# Shaping a minibinder against an RbsD/FucU family protein

The target is an RbsD/FucU family protein from Shinella oryzae, and the sequence shown may be one domain of it.

Target sequence: MLIGIDPILTADLLHALKSMGHNDTIVIADRNFPASSLARRYLPLSGVDAPRVARAILSVMPLDEGPSPASAMTTAAADGRNAVTKELEQVVGQPLSLLTPPDFYAEATKAYMIVQSGEPRFYGNLILRKGVLPPQ

Starting minibinder, 66 residues: SEESEEKLRKRLGLIQDEAEVFLKSPDYNEAARRAARETLEALKRGDYEEVERGFEELEEANEAAQ

Computed backbone of the complex, before any changes:
Amino acid sequence: MLIGIDPILTADLLHALKSMGHNDTIVIADRNFPASSLARRYLPLSGVDAPRVARAILSVMPLDEGPSPASAMTTAAADGRNAVTKELEQVVGQPLSLLTPPDFYAEATKAYMIVQSGEPRFYGNLILRKGVLPPQ
Amino acid sequence: SEESEEKLRKRLGLIQDEAEVFLKSPDYNEAARRAARETLEALKRGDYEEVERGFEELEEANEAAQ
Repeated sequence: MLIGIDPILTADLLHALKSMGHNDTIVIADRNFPASSLARRYLPLSGVDAPRVARAILSVMPLDEGPSPASAMTTAAADGRNAVTKELEQVVGQPLSLLTPPDFYAEATKAYMIVQSGEPRFYGNLILRKGVLPPQ
Repeated sequence: SEESEEKLRKRLGLIQDEAEVFLKSPDYNEAARRAARETLEALKRGDYEEVERGFEELEEANEAAQ
């Protein structure tokens, strides 16, 4: 365990987050998502839900400041969002771009890594684009 | 209009996909499976009031899965 590092950030996840460059993406997927078959790099974290994984990643990974740095999967609800979508939006702290499932899958194949969470709710999927740290 | 009809078709497609996922998943209870079956049957009949009721039940089951 590390001081100041969220305990669900495993050695493999930290290695990936550190290795990602500017504009690389990471996907946080629900437990039904075809993560292993689509991922360039696959990491299961079945003991935690998607908002919890997102919070952990964003505690160490800078989010891109350009347009649409975070995307979620749209639902059939009137505004395209269900409860898990809104939870993810709260964690990210800004509005999420909504992608249809086919468009989300296409973007997921481009991601540096797909983390498959234990999220039992459908549509509990999120794409985060890595930003930069400002010069000190 | 054609735009309104296309929007409806896309939405009904998303509802159908969700119901099918509920039926295939071993993790959901009988109420969710019943709602999924009823939603799919309502889609086949074109009974869109019943499709909406079914979708509301599926979303409640999805929220409860946590």

The site is built largely from target loops, including R31, A76 and the stretch from P120 to Y123, with P101 on a nearby helix. The binder meets it mainly through helices 1 and 3. All structures and binding outcomes here are predictions from modelled interfaces, not measurements.

Each design makes one swap in the binder and is compared with the working design, the best so far.

## The target's aromatic residues and R31

Q: Binder E18, in helix 1, packs on target Y123 and hydrogen-bonds to it. What does E18->A do?

A: The modelled interface improves greatly, and this becomes the working design. A18 gives up the hydrogen bond but packs on target F122 and Y123. The binder shifts, bringing its L14 against target T74 and T75, while its I15 leaves target A76. A small nonpolar side chain probably lets the helix settle against the rings.

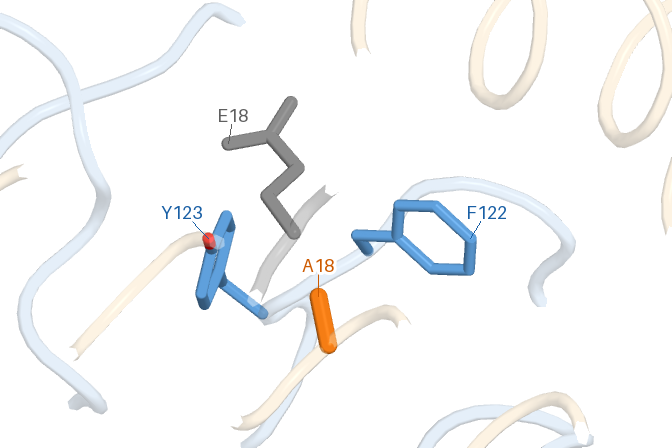
E18->A beside target F122 and Y123, with the old side chain gray, the new one orange and target residues blue. Only one of the repeated predictions is pictured each time, with dashes for its possible hydrogen bonds; a bond that most other predictions lack is treated as absent in the text.

Q: Binder A65, just past helix 3, only grazes target R31. How does A65->W fare?

A: Computed binding goes up, and the swap is carried forward. W65 packs on target R31. A broad indole ring suits arginine's flat, charged end, and likely covers surface that alanine cannot reach.

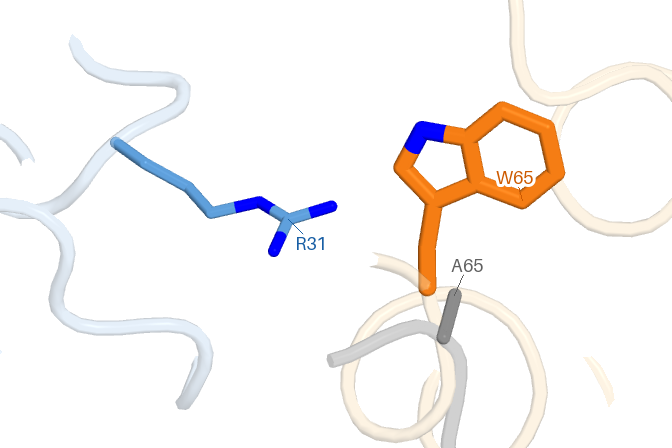
A65->W near target R31.

Q: Binder D17, in helix 1, rests on target P101. What comes of D17->F?

A: This is expected to be a stronger binder, and F17 joins A18 and W65 in the working design. The ring keeps target P101 and adds M73, Y105 and Y123, though binder F22 leaves target N32 and binder F55 leaves target F122. This largely nonpolar patch plausibly prefers a ring to a carboxylate.

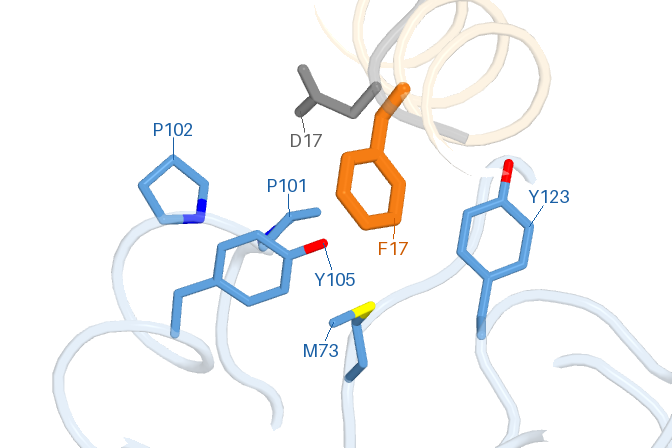
D17->F among target M73, P101, Y105 and Y123.

Q: Binder A18 lies against target F122 and Y123. What happens with A18->P?

A: Computed binding goes down sharply. P18 touches the same rings, but binder L14 and F17 lose their packing on target Y123. Proline lacks the backbone NH a helix needs, so it probably distorts helix 1.

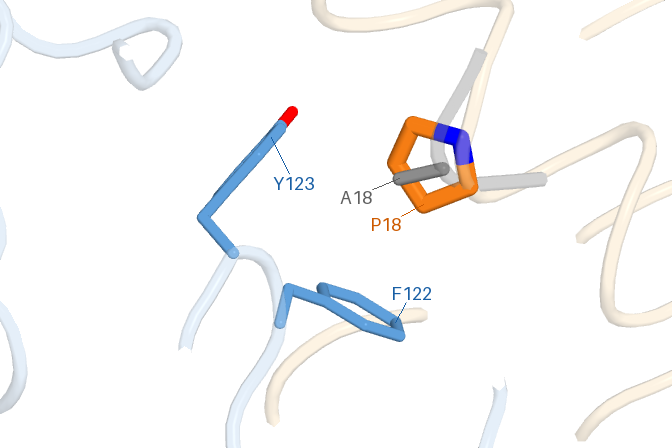
A18->P beside target F122 and Y123.

Q: Binder V21, a turn further along, packs on target N32. And with V21->N?

A: The modelled interface deteriorates badly. N21 lies on target F122 in a shifted pose. Binder Y28 gains contacts, but binder L14 loses target T75 and Y123, including its backbone hydrogen bond. A nonpolar residue at 21 may help seat the helix.

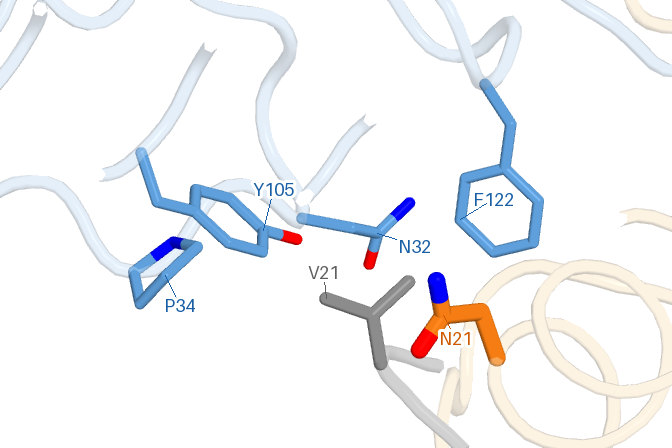
V21->N near target N32 and F122.

## Helix 3

Q: Binder E63 packs on target R121. What is the effect of E63->N?

A: Computed binding is essentially unchanged, and E63 stays. N63 only brushes target P120 and R121, which suggests that neither glutamate's charge nor its packing contributes much.

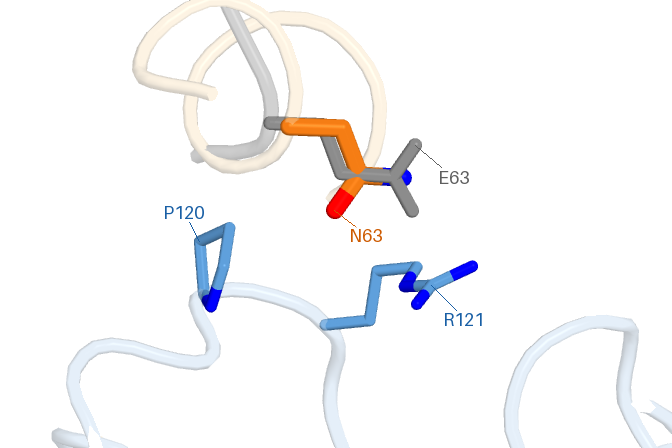
E63->N near target P120 and R121.

Q: Binder F55 sits against target Y123. Where does F55->I lead?

A: It is expected to hurt severely, and no reliable bound arrangement emerges. Isoleucine is also hydrophobic, so the likely loss is the reach and flat face of phenylalanine's ring.

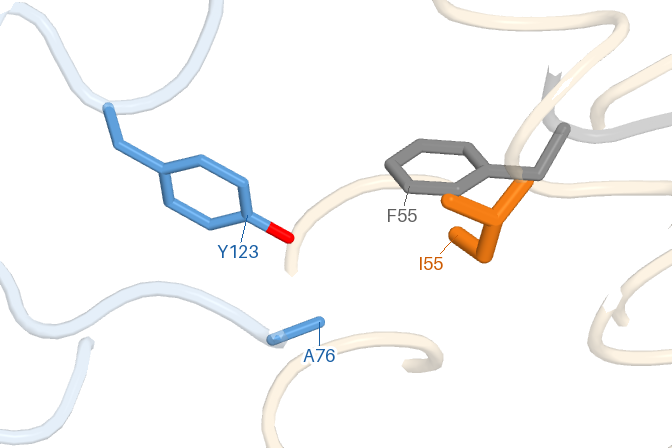
F55->I near target A76 and Y123.

## The middle of helix 1

Q: Binder A18 touches target F122 and Y123. What does A18->E do now that F17 and W65 are present?

A: The result is expected to be a much weaker binder. E18 regains its hydrogen bond to target Y123, but the pose moves, and binder L14 loses target T75 and Y123. Close approach of the helix seems worth more than this side-chain bond.

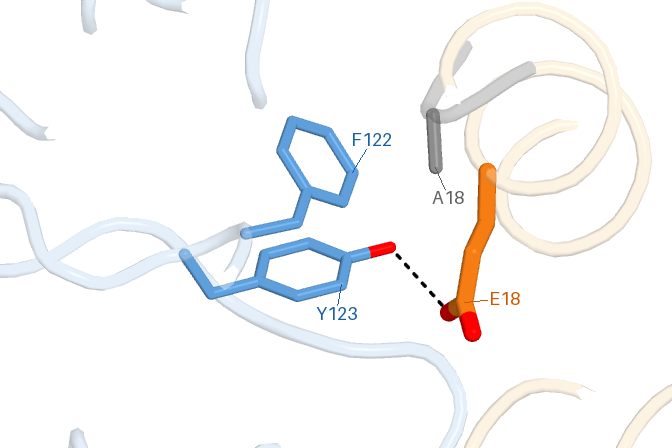
A18->E beside target F122 and Y123.

Q: At the same binder position, facing target F122 and Y123, how does A18->K turn out?

A: Computed binding falls steeply, and the binder cannot be placed with confidence. Long side chains of either charge fare poorly here, pointing to limited room in a nonpolar spot.

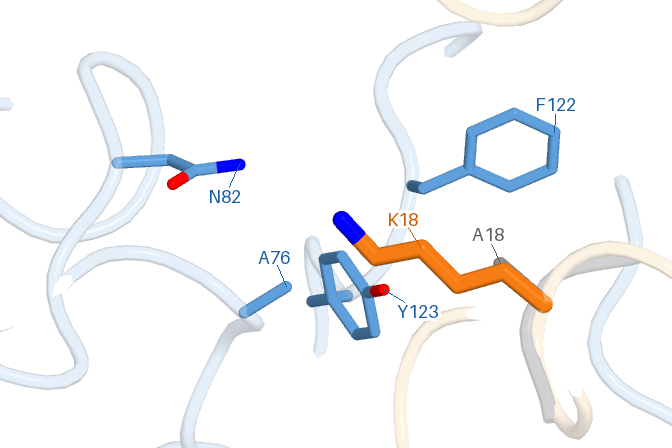
A18->K laid onto the working design's pose, near target F122 and Y123.

Q: Binder L14 packs on target T74, T75, A76, P101 and Y123, and its backbone hydrogen-bonds to Y123. What follows from L14->F?

A: The modelled interface deteriorates greatly, leaving no dependable pose. Leucine is already closely surrounded, and a larger, rigid ring probably does not fit.

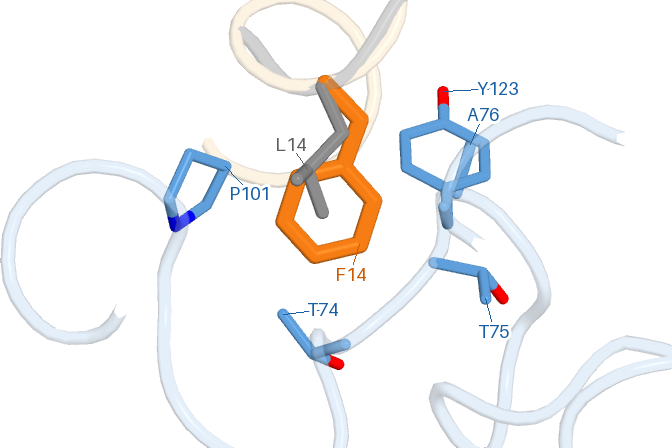
L14->F laid onto the working design's pose, among target T74, T75, A76, P101 and Y123.

Q: Binder V21 contacts target N32. What about V21->T?

A: The swap is expected to hurt a great deal. T21 moves onto target F122 as the binder shifts, and binder L14 again loses target T75 and Y123. Threonine is nearly valine's shape, so polarity is the likely problem, as with asparagine.

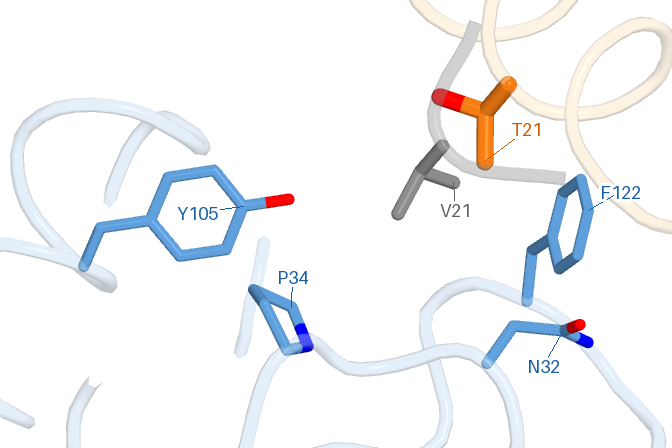
V21->T near target N32 and F122.

## Around target R121 and F122

Q: Binder E63 leans on target R121. How does E63->W do?

A: Computed binding drops heavily, with no trustworthy placement of the binder. Since asparagine is tolerated, tryptophan's bulk may be at fault, though the contacts do not show why.

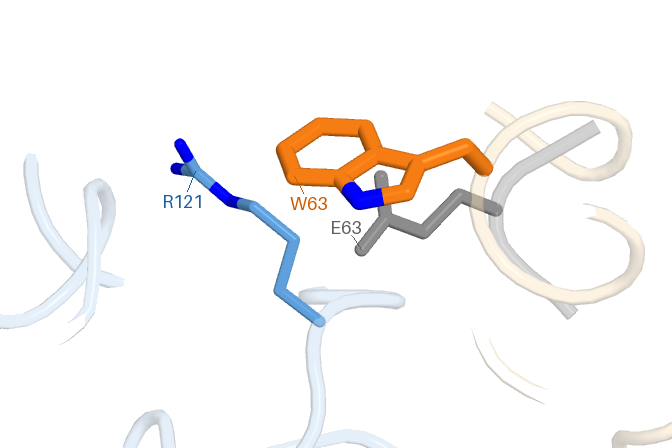
E63->W laid onto the working design's pose, beside target R121.

Q: Binder A18 meets the rings of target F122 and Y123. What results from A18->W?

A: This is expected to be a far weaker binder, and its position on the target is uncertain. The indole presumably needs more room than exists. Of the residues tried here, only alanine is both small and comfortable in a helix.

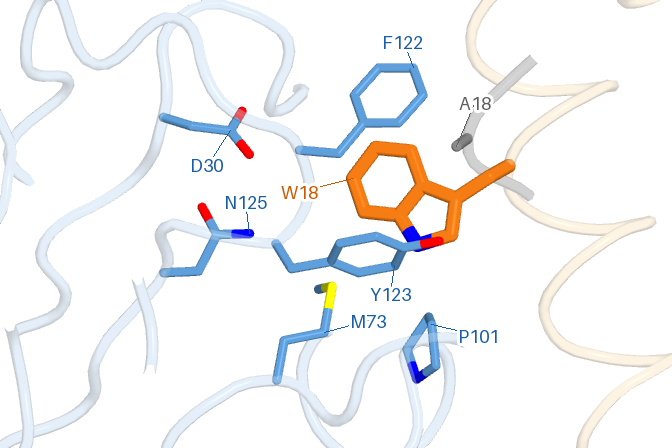
A18->W near target M73, P101, F122 and Y123.

Q: Binder F22, in helix 1, packs on target F122. What does F22->L bring?

A: The modelled interface holds about level, and the working design keeps F22. L22 still packs on target F122, which binder V21 now touches too. Nonpolar contact appears sufficient, with or without a ring.

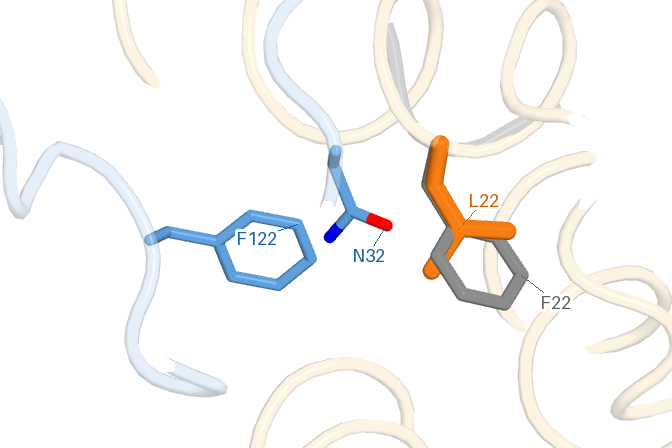
F22->L near target N32 and F122.

Q: Binder N62, in helix 3, hydrogen-bonds to target R31 through both side chain and backbone, bonds to the backbone of target P120, and packs on target F122. What happens with N62->L?

A: Computed binding goes down a long way. L62 keeps the packing on target F122 but none of the hydrogen bonds. New packing by binder F55 and W65 apparently cannot replace the amide's polar network.

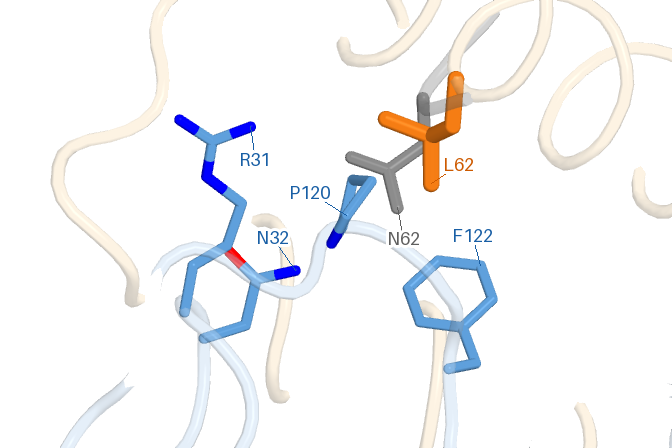
N62->L among target R31, N32, P120 and F122.

## Along helix 1 to the following loop

Q: Binder R11 packs on target A76 and hydrogen-bonds to its backbone. How does R11->I compare?

A: It is expected to hurt, though less than the other losing swaps so far. I11 still packs on target A76, but its side chain cannot donate a hydrogen bond, which likely explains the cost.

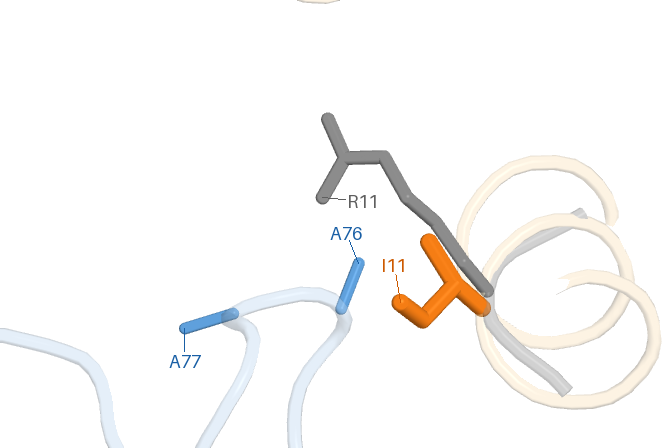
R11->I near target A76 and A77.

Q: Binder F22 rests against target F122. What comes of F22->R?

A: The modelled interface deteriorates sharply. R22 still touches target F122, but the pose changes and binder L14 loses target T75 and Y123. Given that leucine is tolerated, a charged group beside the ring is the probable trouble.

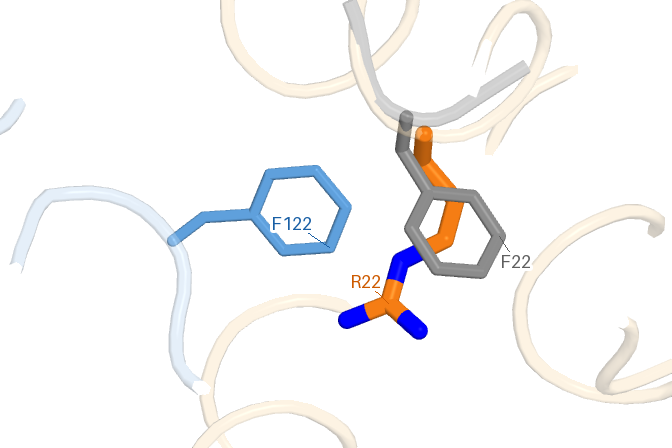
F22->R beside target F122, with the old binder laid onto the new pose.

Q: Binder F17 packs on target M73, P101, Y105 and Y123. What does F17->P do?

A: Computed binding plunges, and no convincing complex forms in the model. Proline removes the ring and probably bends helix 1, and the two effects cannot be separated here.

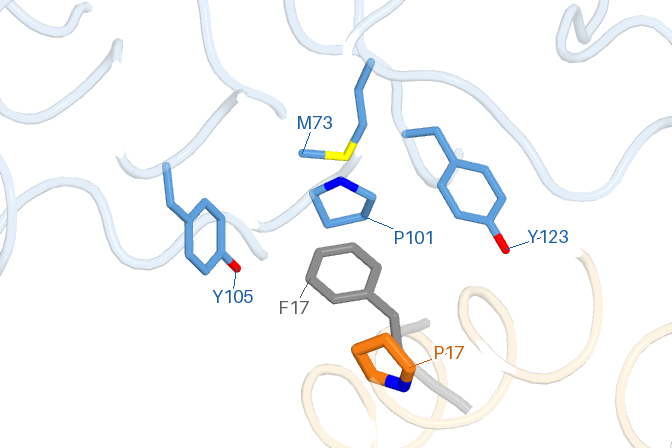
F17->P laid onto the working design's pose, among target M73, P101, Y105 and Y123.

Q: Binder S25, in the loop after helix 1, packs on target N32 and hydrogen-bonds to it. And with S25->T?

A: This is expected to be a much weaker binder, with no well-defined pose. Threonine keeps the hydroxyl, so its extra methyl may crowd the contact or alter the loop, but the cause is unresolved.

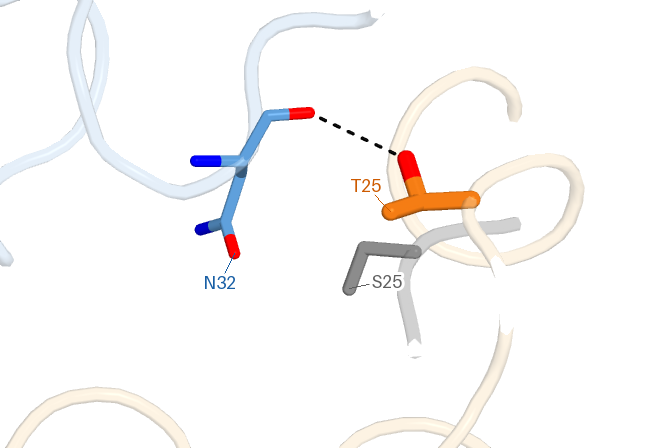
S25->T beside target N32.

## The whole interface

The best design overall carries D17->F + E18->A + A65->W. It is expected to be a much stronger binder than the start, and its interface is modelled with confidence.

Final sequence: SEESEEKLRKRLGLIQFAAEVFLKSPDYNEAARRAARETLEALKRGDYEEVERGFEELEEANEAWQ

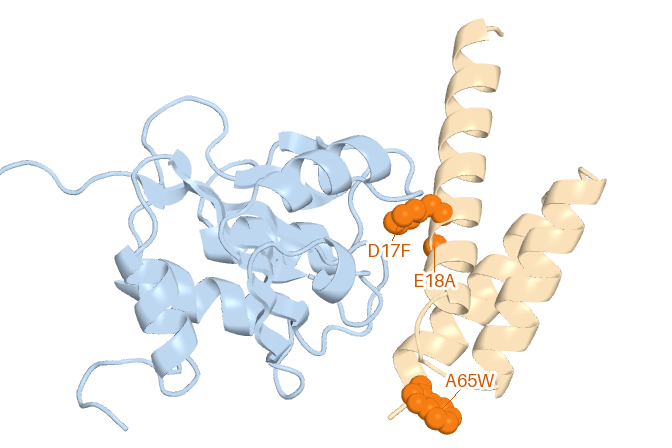
The final complex, with the target pale blue, the binder pale orange and side chains that differ from the start as orange spheres.

The predictions favor a closely fitted nonpolar face around target F122 and Y123. On the binder, that means leucine at 14 against target T74 to A76, phenylalanine at 17 across target M73, P101, Y105 and Y123, and alanine at 18. Valine at 21, phenylalanine or leucine at 22, and phenylalanine at 55 complete the face.

Around it, they favor binder R11 bonding to the backbone of target A76, binder S25 to target N32, and binder N62 to target R31 and the P120 backbone. Binder W65 adds packing on target R31, while binder position 63 accepts glutamate or asparagine.

They disfavor proline at binder positions 17 and 18, extra bulk at 14, 18, 25 or 63, polar residues at 21, arginine at 22, isoleucine at 55, and trading the hydrogen bonds at 11 or 62 for nonpolar contact. Shifted poses that pull binder L14 away from target T75 and Y123 consistently go with much weaker predicted binding.